# Substitutions in a nanobody against a sigma-70 region 2 domain

The starting design was a 119-residue nanobody modelled against the helices of an RNA polymerase sigma-70 region 2 domain-containing protein from unclassified Gammaproteobacteria.

Target sequence: MQKQYQQAITQYRQRVFSFANYSLRAREDAEDITQDVFIKLWQNWQRLDHSKLNAWLMRVAHNAVVR

Starting nanobody: EVQLVESGGGLVQPGGSLRLSCAASGRTSELYVFGWFRQAPGQEREFVALIRRRSGRIDYSDSAKGRFTISRDNAKNTVYLQMNSLKPEDTGVYFCAALSQNGLLEVYWGQGTQVTVSS

Predicted structure:
């Protein structure tokens, strides 16, 4: 769990942040969104299909931004 | 380098209570989420509760809601899990966990403390 989760953060964090920052144009809000997305990944790690993490993460990020 | 040390586990009868503690040491100023996970024999580690350092917002798993309470002592860098109305299905190793915002976005885990709910 912990190494694979850390690898997912390393691989996807910048993509999630860039999406949120581009959408909100507010860096501090985009940092908050990014943290919330990875907290949700952490909460749900055991039940997710890890081969589809990119799609899941971007959907969570999109939903957080449009709210 | 963050170290998390759990304590407070033990054997308890169904309906009983336990209070778990997690002491954080080292570079704790970079920790922004604290949580508890548990692992039953033959199962994967599952989320129980988390608390955000900055906002204090709390999330619980469905199985923990209404029975468990996460809290944090800001002065002591200590996170607690008060577990009430314990059931045999709560048996497992309980892990304290923290997420940092340092350059690597690292996850830290404690060694775990055993909780056994049995007659």
């Amino acid at each position: 769990m912990q190494k694979q989760y850390q690898q997912a953060i390393t691989q996807y964090r910048q993509r999630v942040f860039s999406f949120a920052n581009y959408s909100l144009r507010a860096r501090e809000d985009a940092e908050d969104i990014t943290q919330d997305v990875f907290i949700k990944l952490w909460q749900n790690w055991q039940r997710l299909d890890h081969s589809k993490l990119n799609a899941w993460l971007m959907r969570v990020a999109h939903n957080a931004v449009v709210r | 380098e963050v170290q998390l040390v759990e304590s407070g586990g033990g054997l308890v009868q169904p309906g009983g209570s336990l209070r778990l503690s997690c002491a954080a040491s080292g570079r704790t100023s970079e920790l922004y989420v604290f949580g508890w996970f548990r692992q039953a024999p033959g199962q994967e580690r599952e989320f129980v509760a988390l608390i955000r350092r900055r906002s204090g917002r709390i999330d619980y798993s469905d199985s923990a809601k209404g029975r468990f309470t996460i809290s944090r002592d800001n002065a002591k860098n200590t996170v607690y899990l008060q577990m009430n109305s314990l059931k045999p299905e709560d048996t497992g190793v309980y892990f304290c966990a923290a997420l940092s915002q340092n350059g690597l976005l690292e996850v830290y885990w404690g060694q775990g403390t055993q909780v056994t709910v049995s007659s």

Numbering runs sequentially along each chain, not by an antibody scheme. The nanobody's Val33, Phe37, Ala97 and Val107 gathered around target Trp42, while its Val33, Leu50 and Arg52 covered target Ile39. In CDR2, Arg52 and Arg54 formed salt bridges with target Asp36 and Asp32, respectively. In CDR3, Leu105 rested against target Ile9 and Arg13.

All structures and binding effects described here were computed, and none was tested experimentally. Each mutant was built on and compared with the best design so far, called the template.

## G35E + L99E

G35E + L99E scored far below the template. Gly35 in CDR1 had grazed target Trp42, and Leu99 in CDR3 had lightly touched target Tyr5, Ile9, Ile39 and Trp42. The mutant could not be placed reliably. Burying carboxylates against this hydrophobic patch was probably costly, although neither substitution could be blamed individually.

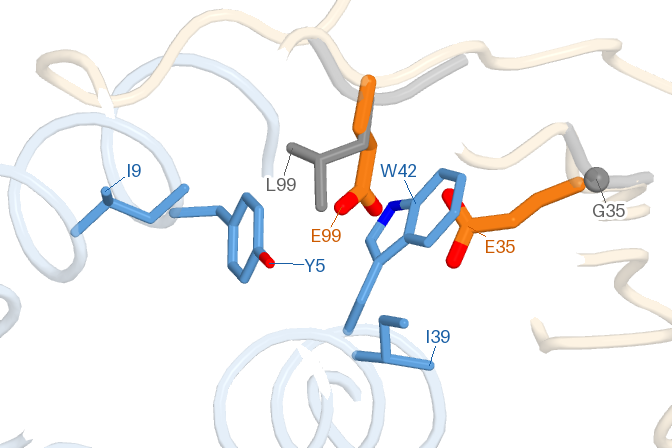
G35E + L99E laid onto the template's pose, with old side chains gray, new ones orange, and target Tyr5, Ile9, Ile39 and Trp42 blue. Here and below, any dashes link polar atoms that lie close in one sampled model; a bond that most other predictions lack is treated as absent in the text.

## L104I + L105Y

With L104I + L105Y in CDR3, predicted binding was essentially unchanged. Ile104, like the leucine before it, only skimmed the target. Tyr105 kept the contacts with target Ile9 and Arg13 and reached Thr34 and Gln35, while binder Val107 gained a backbone hydrogen bond to target Gln2. The wider footprint brought no advantage, and the template stayed.

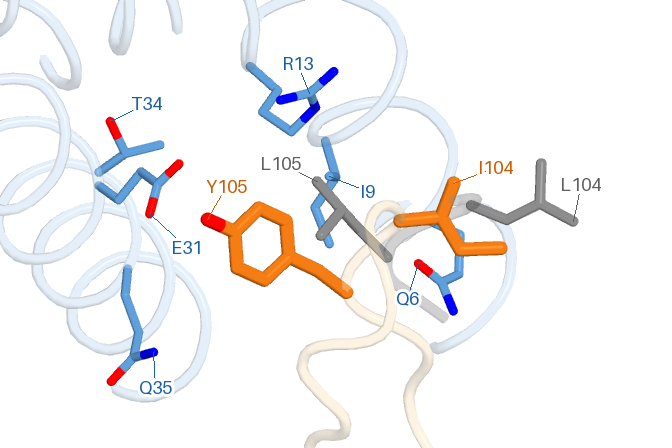
L104I + L105Y beside target Gln6, Ile9, Arg13, Thr34 and Gln35.

## L105F

The L105F mutant scored level with the template and was not kept. The ring retained leucine's partners and reached target Gln35, and a backbone hydrogen bond to target Gln6 appeared. Binder Arg52 also came near target Lys40, a like-charge pairing that may have offset any gain.

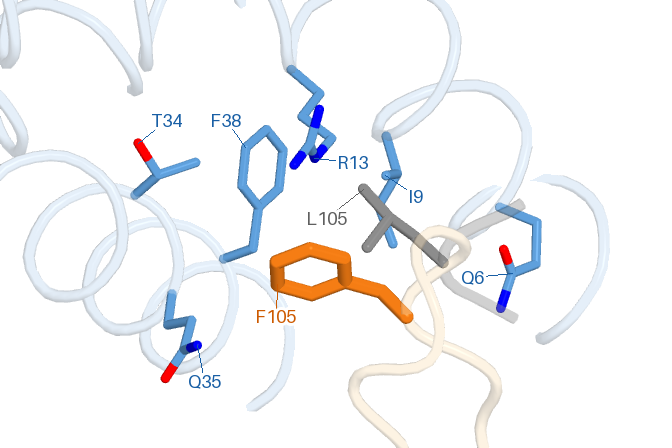
L105F among target Gln6, Ile9, Arg13, Gln35 and Phe38.

## L99I

The predicted effect of L99I was neutral, so leucine stayed. Its light contacts across the hydrophobic patch narrowed to a brush between isoleucine and target Ile39. A nonpolar side chain of the same size was apparently acceptable despite different branching.

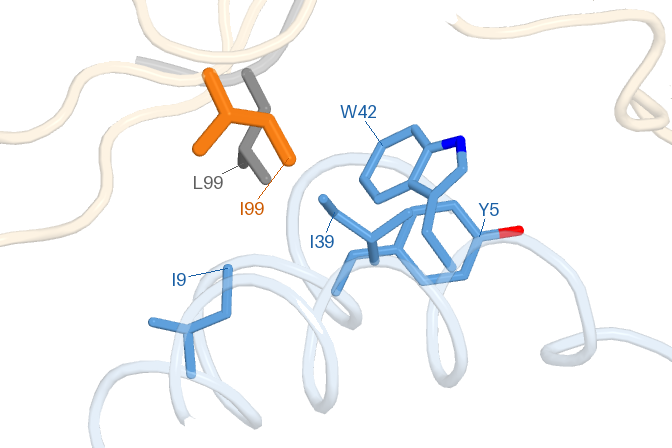
L99I facing target Tyr5, Ile9, Ile39 and Trp42.

## R54K

R54K left predicted binding about the same and was set aside. Lysine preserved the positive charge but lost the salt bridge to target Asp32 and found no lasting partner. That bridge probably contributed little, as is common when water competes for charged groups.

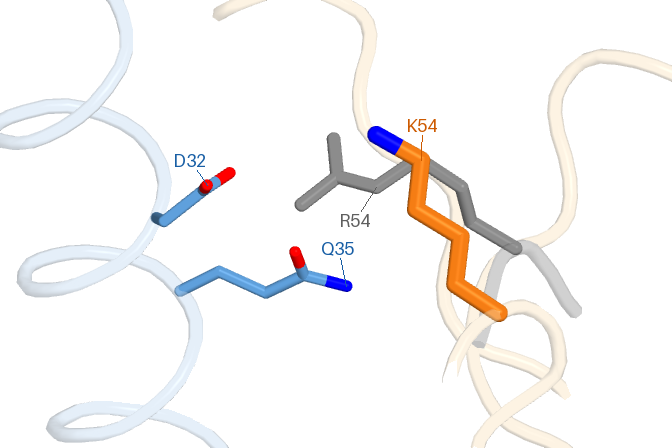
R54K near target Asp32 and Gln35.

## R54G + L105F

R54G + L105F scored alongside the template, which was retained. Glycine gave up the bridge to target Asp32, while Phe105 stayed against target Ile9 and Arg13 and added a backbone hydrogen bond to Gln6. This again suggested that Arg54 was dispensable.

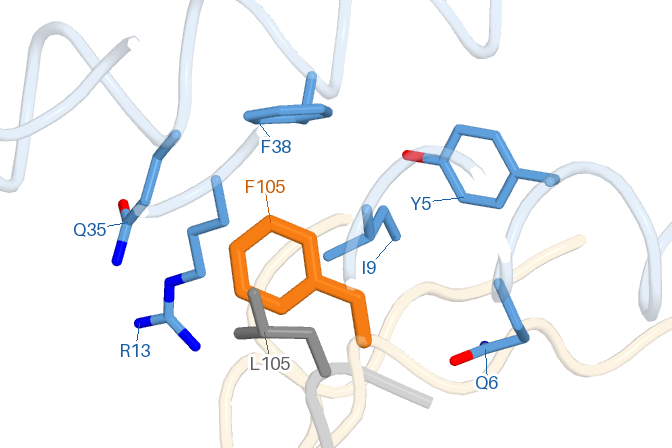
L105F in this mutant, with target Tyr5, Gln6, Ile9, Arg13, Gln35 and Phe38.

## L99D + E106Y

Predicted binding was weaker with L99D + E106Y. In the template's CDR3, Leu99 had bordered the hydrophobic patch and Glu106 had just reached target Gln6; the mutant had no dependable placement. An acid at position 99 was again a plausible cause, but the tyrosine's effect could not be separated.

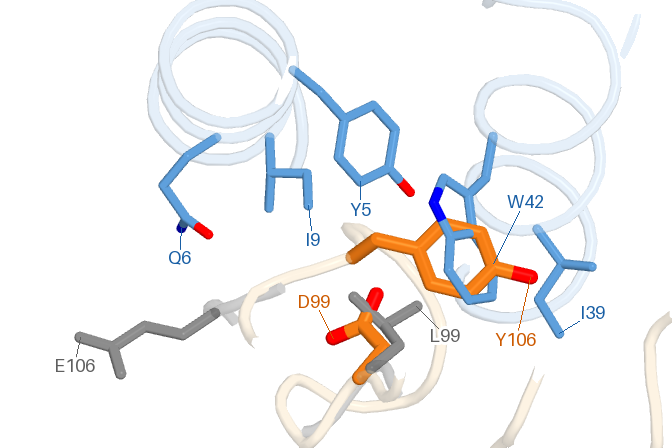
L99D + E106Y overlaid on the template's pose, with target Tyr5, Gln6, Ile9, Ile39 and Trp42.

## E106K

E106K had no appreciable predicted effect, and the template stood. Glutamate and lysine each made only glancing contact with target Gln6. Tolerance of a charge reversal suggested that this side chain lay at the interface's margin.

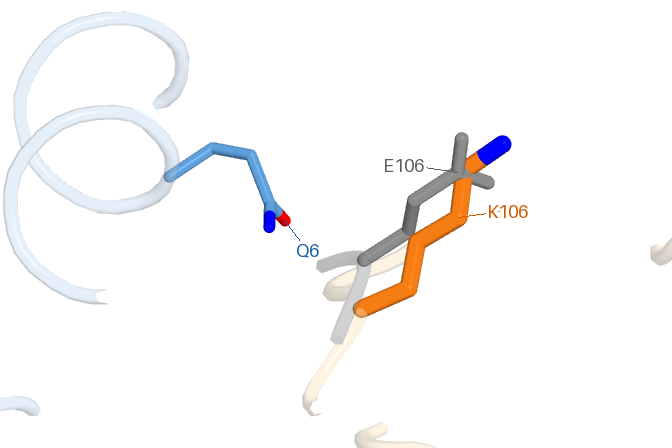
E106K next to target Gln6.

## R52Y

The R52Y mutant scored about even with the template and was dropped. Tyrosine kept the contact with target Ile39 but lost the salt bridge to Asp36, and binder Leu50 lost its packing against Ile39. The ring may have stood in for the nonpolar part of arginine.

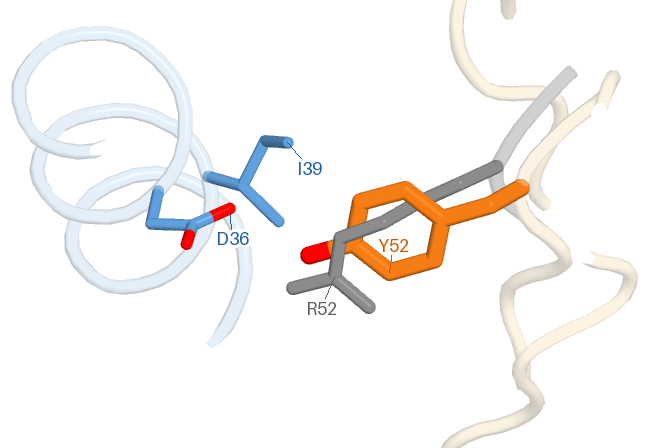
R52Y beside target Asp36 and Ile39.

## L105W

L105W made little difference to predicted binding and was not adopted. Tryptophan kept target Ile9, traded Arg13 for Thr34, Gln35 and Phe38, and added a backbone hydrogen bond to Gln6. Binder Val107 gained one to target Gln2. The site appeared to have room for bulk without rewarding it.

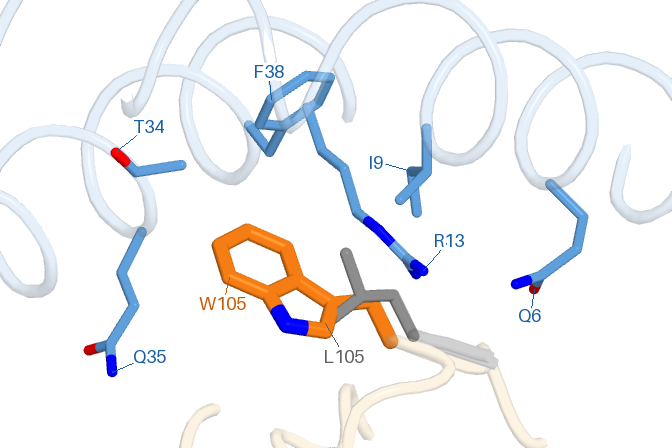
L105W among target Gln6, Ile9, Arg13, Thr34, Gln35 and Phe38.

## G35R

The predicted effect of G35R was strongly negative. Gly35 had sat just within reach of target Trp42, and with arginine no credible binding arrangement emerged. Glycine probably left room for the target's indole ring, which a long, charged side chain would crowd. The same reasoning could apply to the earlier G35E.

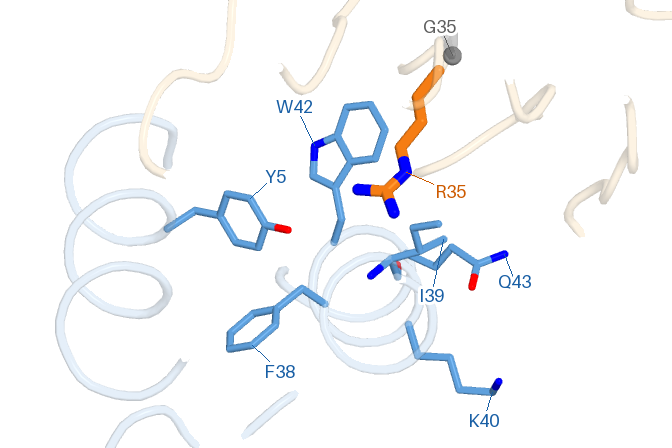
G35R superimposed on the template's pose, near target Tyr5, Phe38, Ile39 and Trp42.

## L105T

L105T scored on a par with the template, so leucine remained. Threonine held target Ile9, lost Arg13 and made a backbone hydrogen bond to Gln6. Side chains from small and polar to large and aromatic had now fared alike here, all touching Ile9.

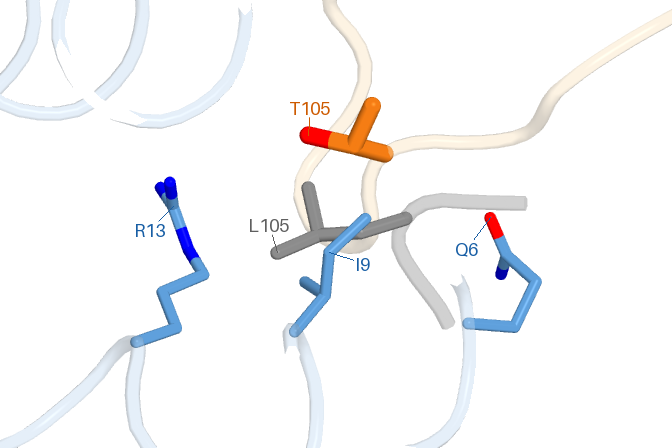
L105T with target Gln6, Ile9 and Arg13.

## V33L + A98L

V33L + A98L weakened predicted binding. Val33 in CDR1 had nestled against target Ile39 and Trp42, and Ala98 in CDR3 had grazed Trp42. The mutant's placement was uncertain. Both substitutions added hydrophobic bulk, so either might have overfilled a close fit or disturbed the nanobody's own packing.

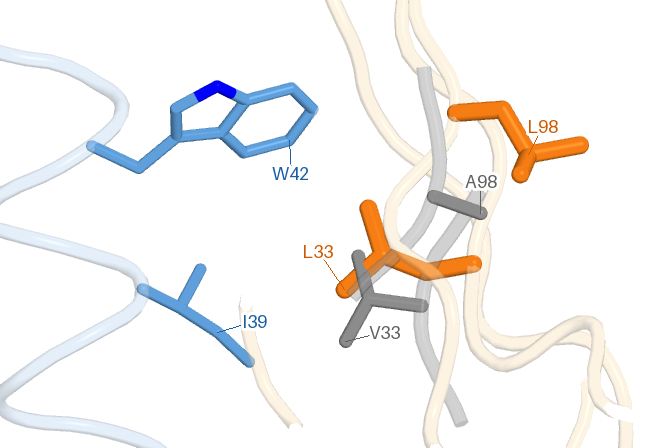
V33L + A98L near target Ile39 and Trp42.

## V107Q

V107Q scored above the template and replaced it. Valine at this CDR3 position had lain against target Tyr5 and Trp42. Glutamine kept both, added packing against Gln2 and hydrogen-bonded to Trp42, while the backbone hydrogen bond moved from Gln6 to Gln2. Its longer reach and neutral amide plausibly suited this partly aromatic, partly polar edge.

The surroundings shifted too. Binder Leu104 settled against target Gln6 and Arg52 approached target Lys40, while binder Leu105 and Trp109 lost packing with target Arg13 and Gln2, respectively.

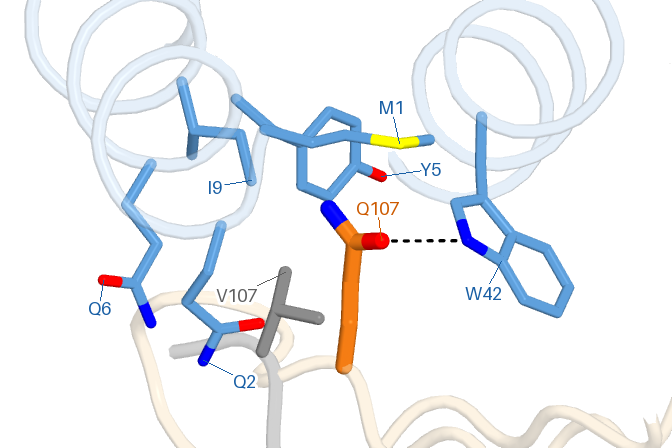
V107Q among target Gln2, Tyr5, Gln6 and Trp42.

## Y32N + Q107Y

Y32N + Q107Y scored below the new template and was discarded. In CDR1, Tyr32 had leaned on target Gln35 and Ile39, whereas asparagine offered only a hydrogen bond to Gln35. Tyr107 still met target Gln2 and Trp42 but lost the hydrogen bonds to them and the packing against Tyr5. Binder Asp59 also lost a hydrogen bond to target Gln43. Either substitution could have been responsible.

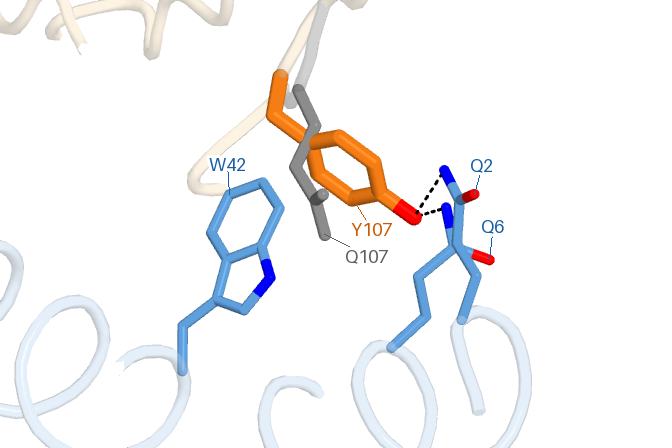
Q107Y with target Gln2, Gln6 and Trp42, the template laid onto the mutant's pose.

## G103D + E106K

The predicted effect of G103D + E106K was positive, and both CDR3 substitutions joined the template. Gly103 had skimmed target Ile9, whereas Asp103 made a backbone hydrogen bond to target Gln6. Position 106 still only brushed target Gln2 and Gln6, and binder Gln107 lost its hydrogen bond to Trp42.

Replacing a flexible glycine may have steadied the loop. However, E106K had been neutral only on an earlier template and G103D was never tried alone, so the gain belonged to the pair.

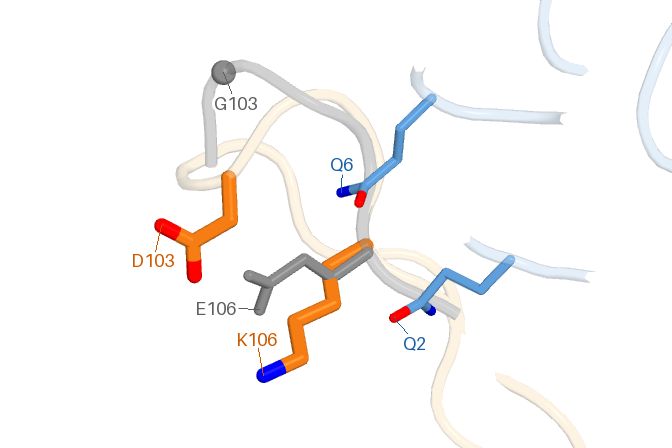
G103D + E106K beside target Gln2 and Gln6.

## Q101R

Predicted binding held steady with Q101R, which was not kept. Gln101 in CDR3 by now scarcely reached target Gln35, and arginine made no persistent contact, so there was probably little to lose.

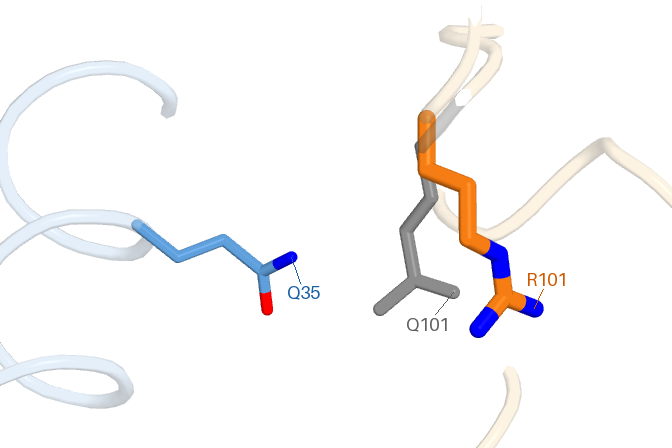
Q101R near target Gln35.

## Y32L

With Y32L, predicted binding was stronger, and the substitution was kept. Leucine retained tyrosine's contact with target Gln35 but gave up Ile39, against which binder Leu99 now packed. Binder Leu50 lost its packing with target Trp42, and Asp59 its hydrogen bond to target Gln43. A smaller nonpolar side chain may have let the central patch seat better, though the contacts alone did not explain the gain.

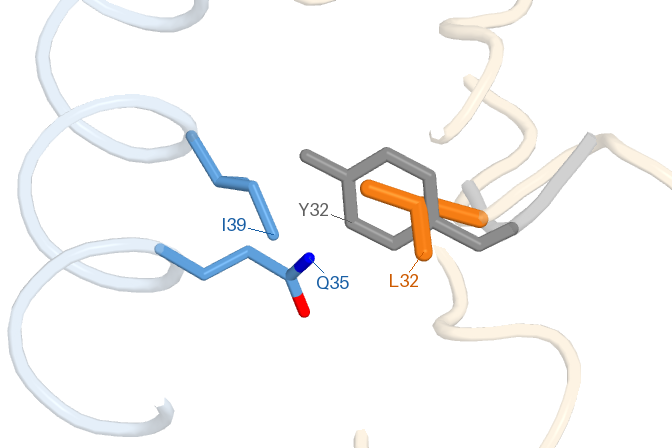
Y32L with target Gln35 and Ile39.

## The final design: Y32L + G103D + E106K + V107Q

The best design combined Y32L + G103D + E106K + V107Q. It scored far above the starting nanobody, and its interface was predicted with confidence.

Final sequence: EVQLVESGGGLVQPGGSLRLSCAASGRTSELLVFGWFRQAPGQEREFVALIRRRSGRIDYSDSAKGRFTISRDNAKNTVYLQMNSLKPEDTGVYFCAALSQNDLLKQYWGQGTQVTVSS

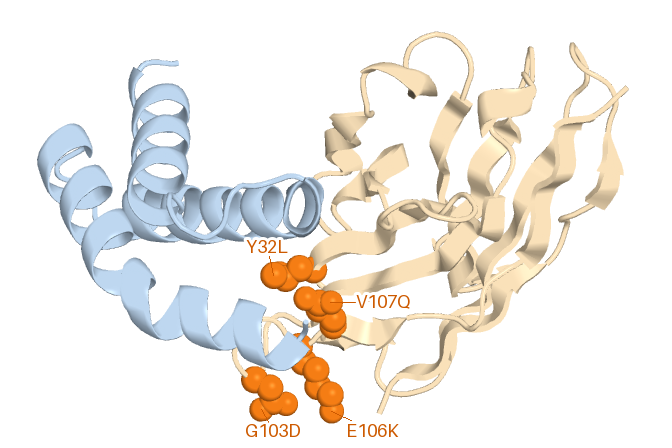
The whole final complex, with the target pale blue, the nanobody pale orange and the substituted side chains as orange spheres.

## What this target wants from a binder

The predictions favored a close-fitting nonpolar surface over target Ile39 and Trp42, supplied by binder Val33, Phe37, Ala97, Leu99 and Trp109, with glycine at position 35. Beside it, they favored leucine at binder position 32 against target Gln35, and glutamine at 107 to combine packing on target Tyr5 and Trp42 with hydrogen bonding to Gln2. Asp103 and Lys106 were favored as a pair, in a loop that met target Gln6 through backbone hydrogen bonds.

In the final model, binder Arg52 and Arg57 formed salt bridges with target Asp36, and Asp59 with target Lys40, although the bridges tested, from positions 52 and 54, had seemed dispensable. Extra bulk at binder position 105 earned nothing. The predictions disfavored a long, charged side chain at position 35. On the less certain evidence of paired substitutions, they also disfavored acids at 99, larger residues at 33 and 98, and asparagine at 32 together with tyrosine at 107.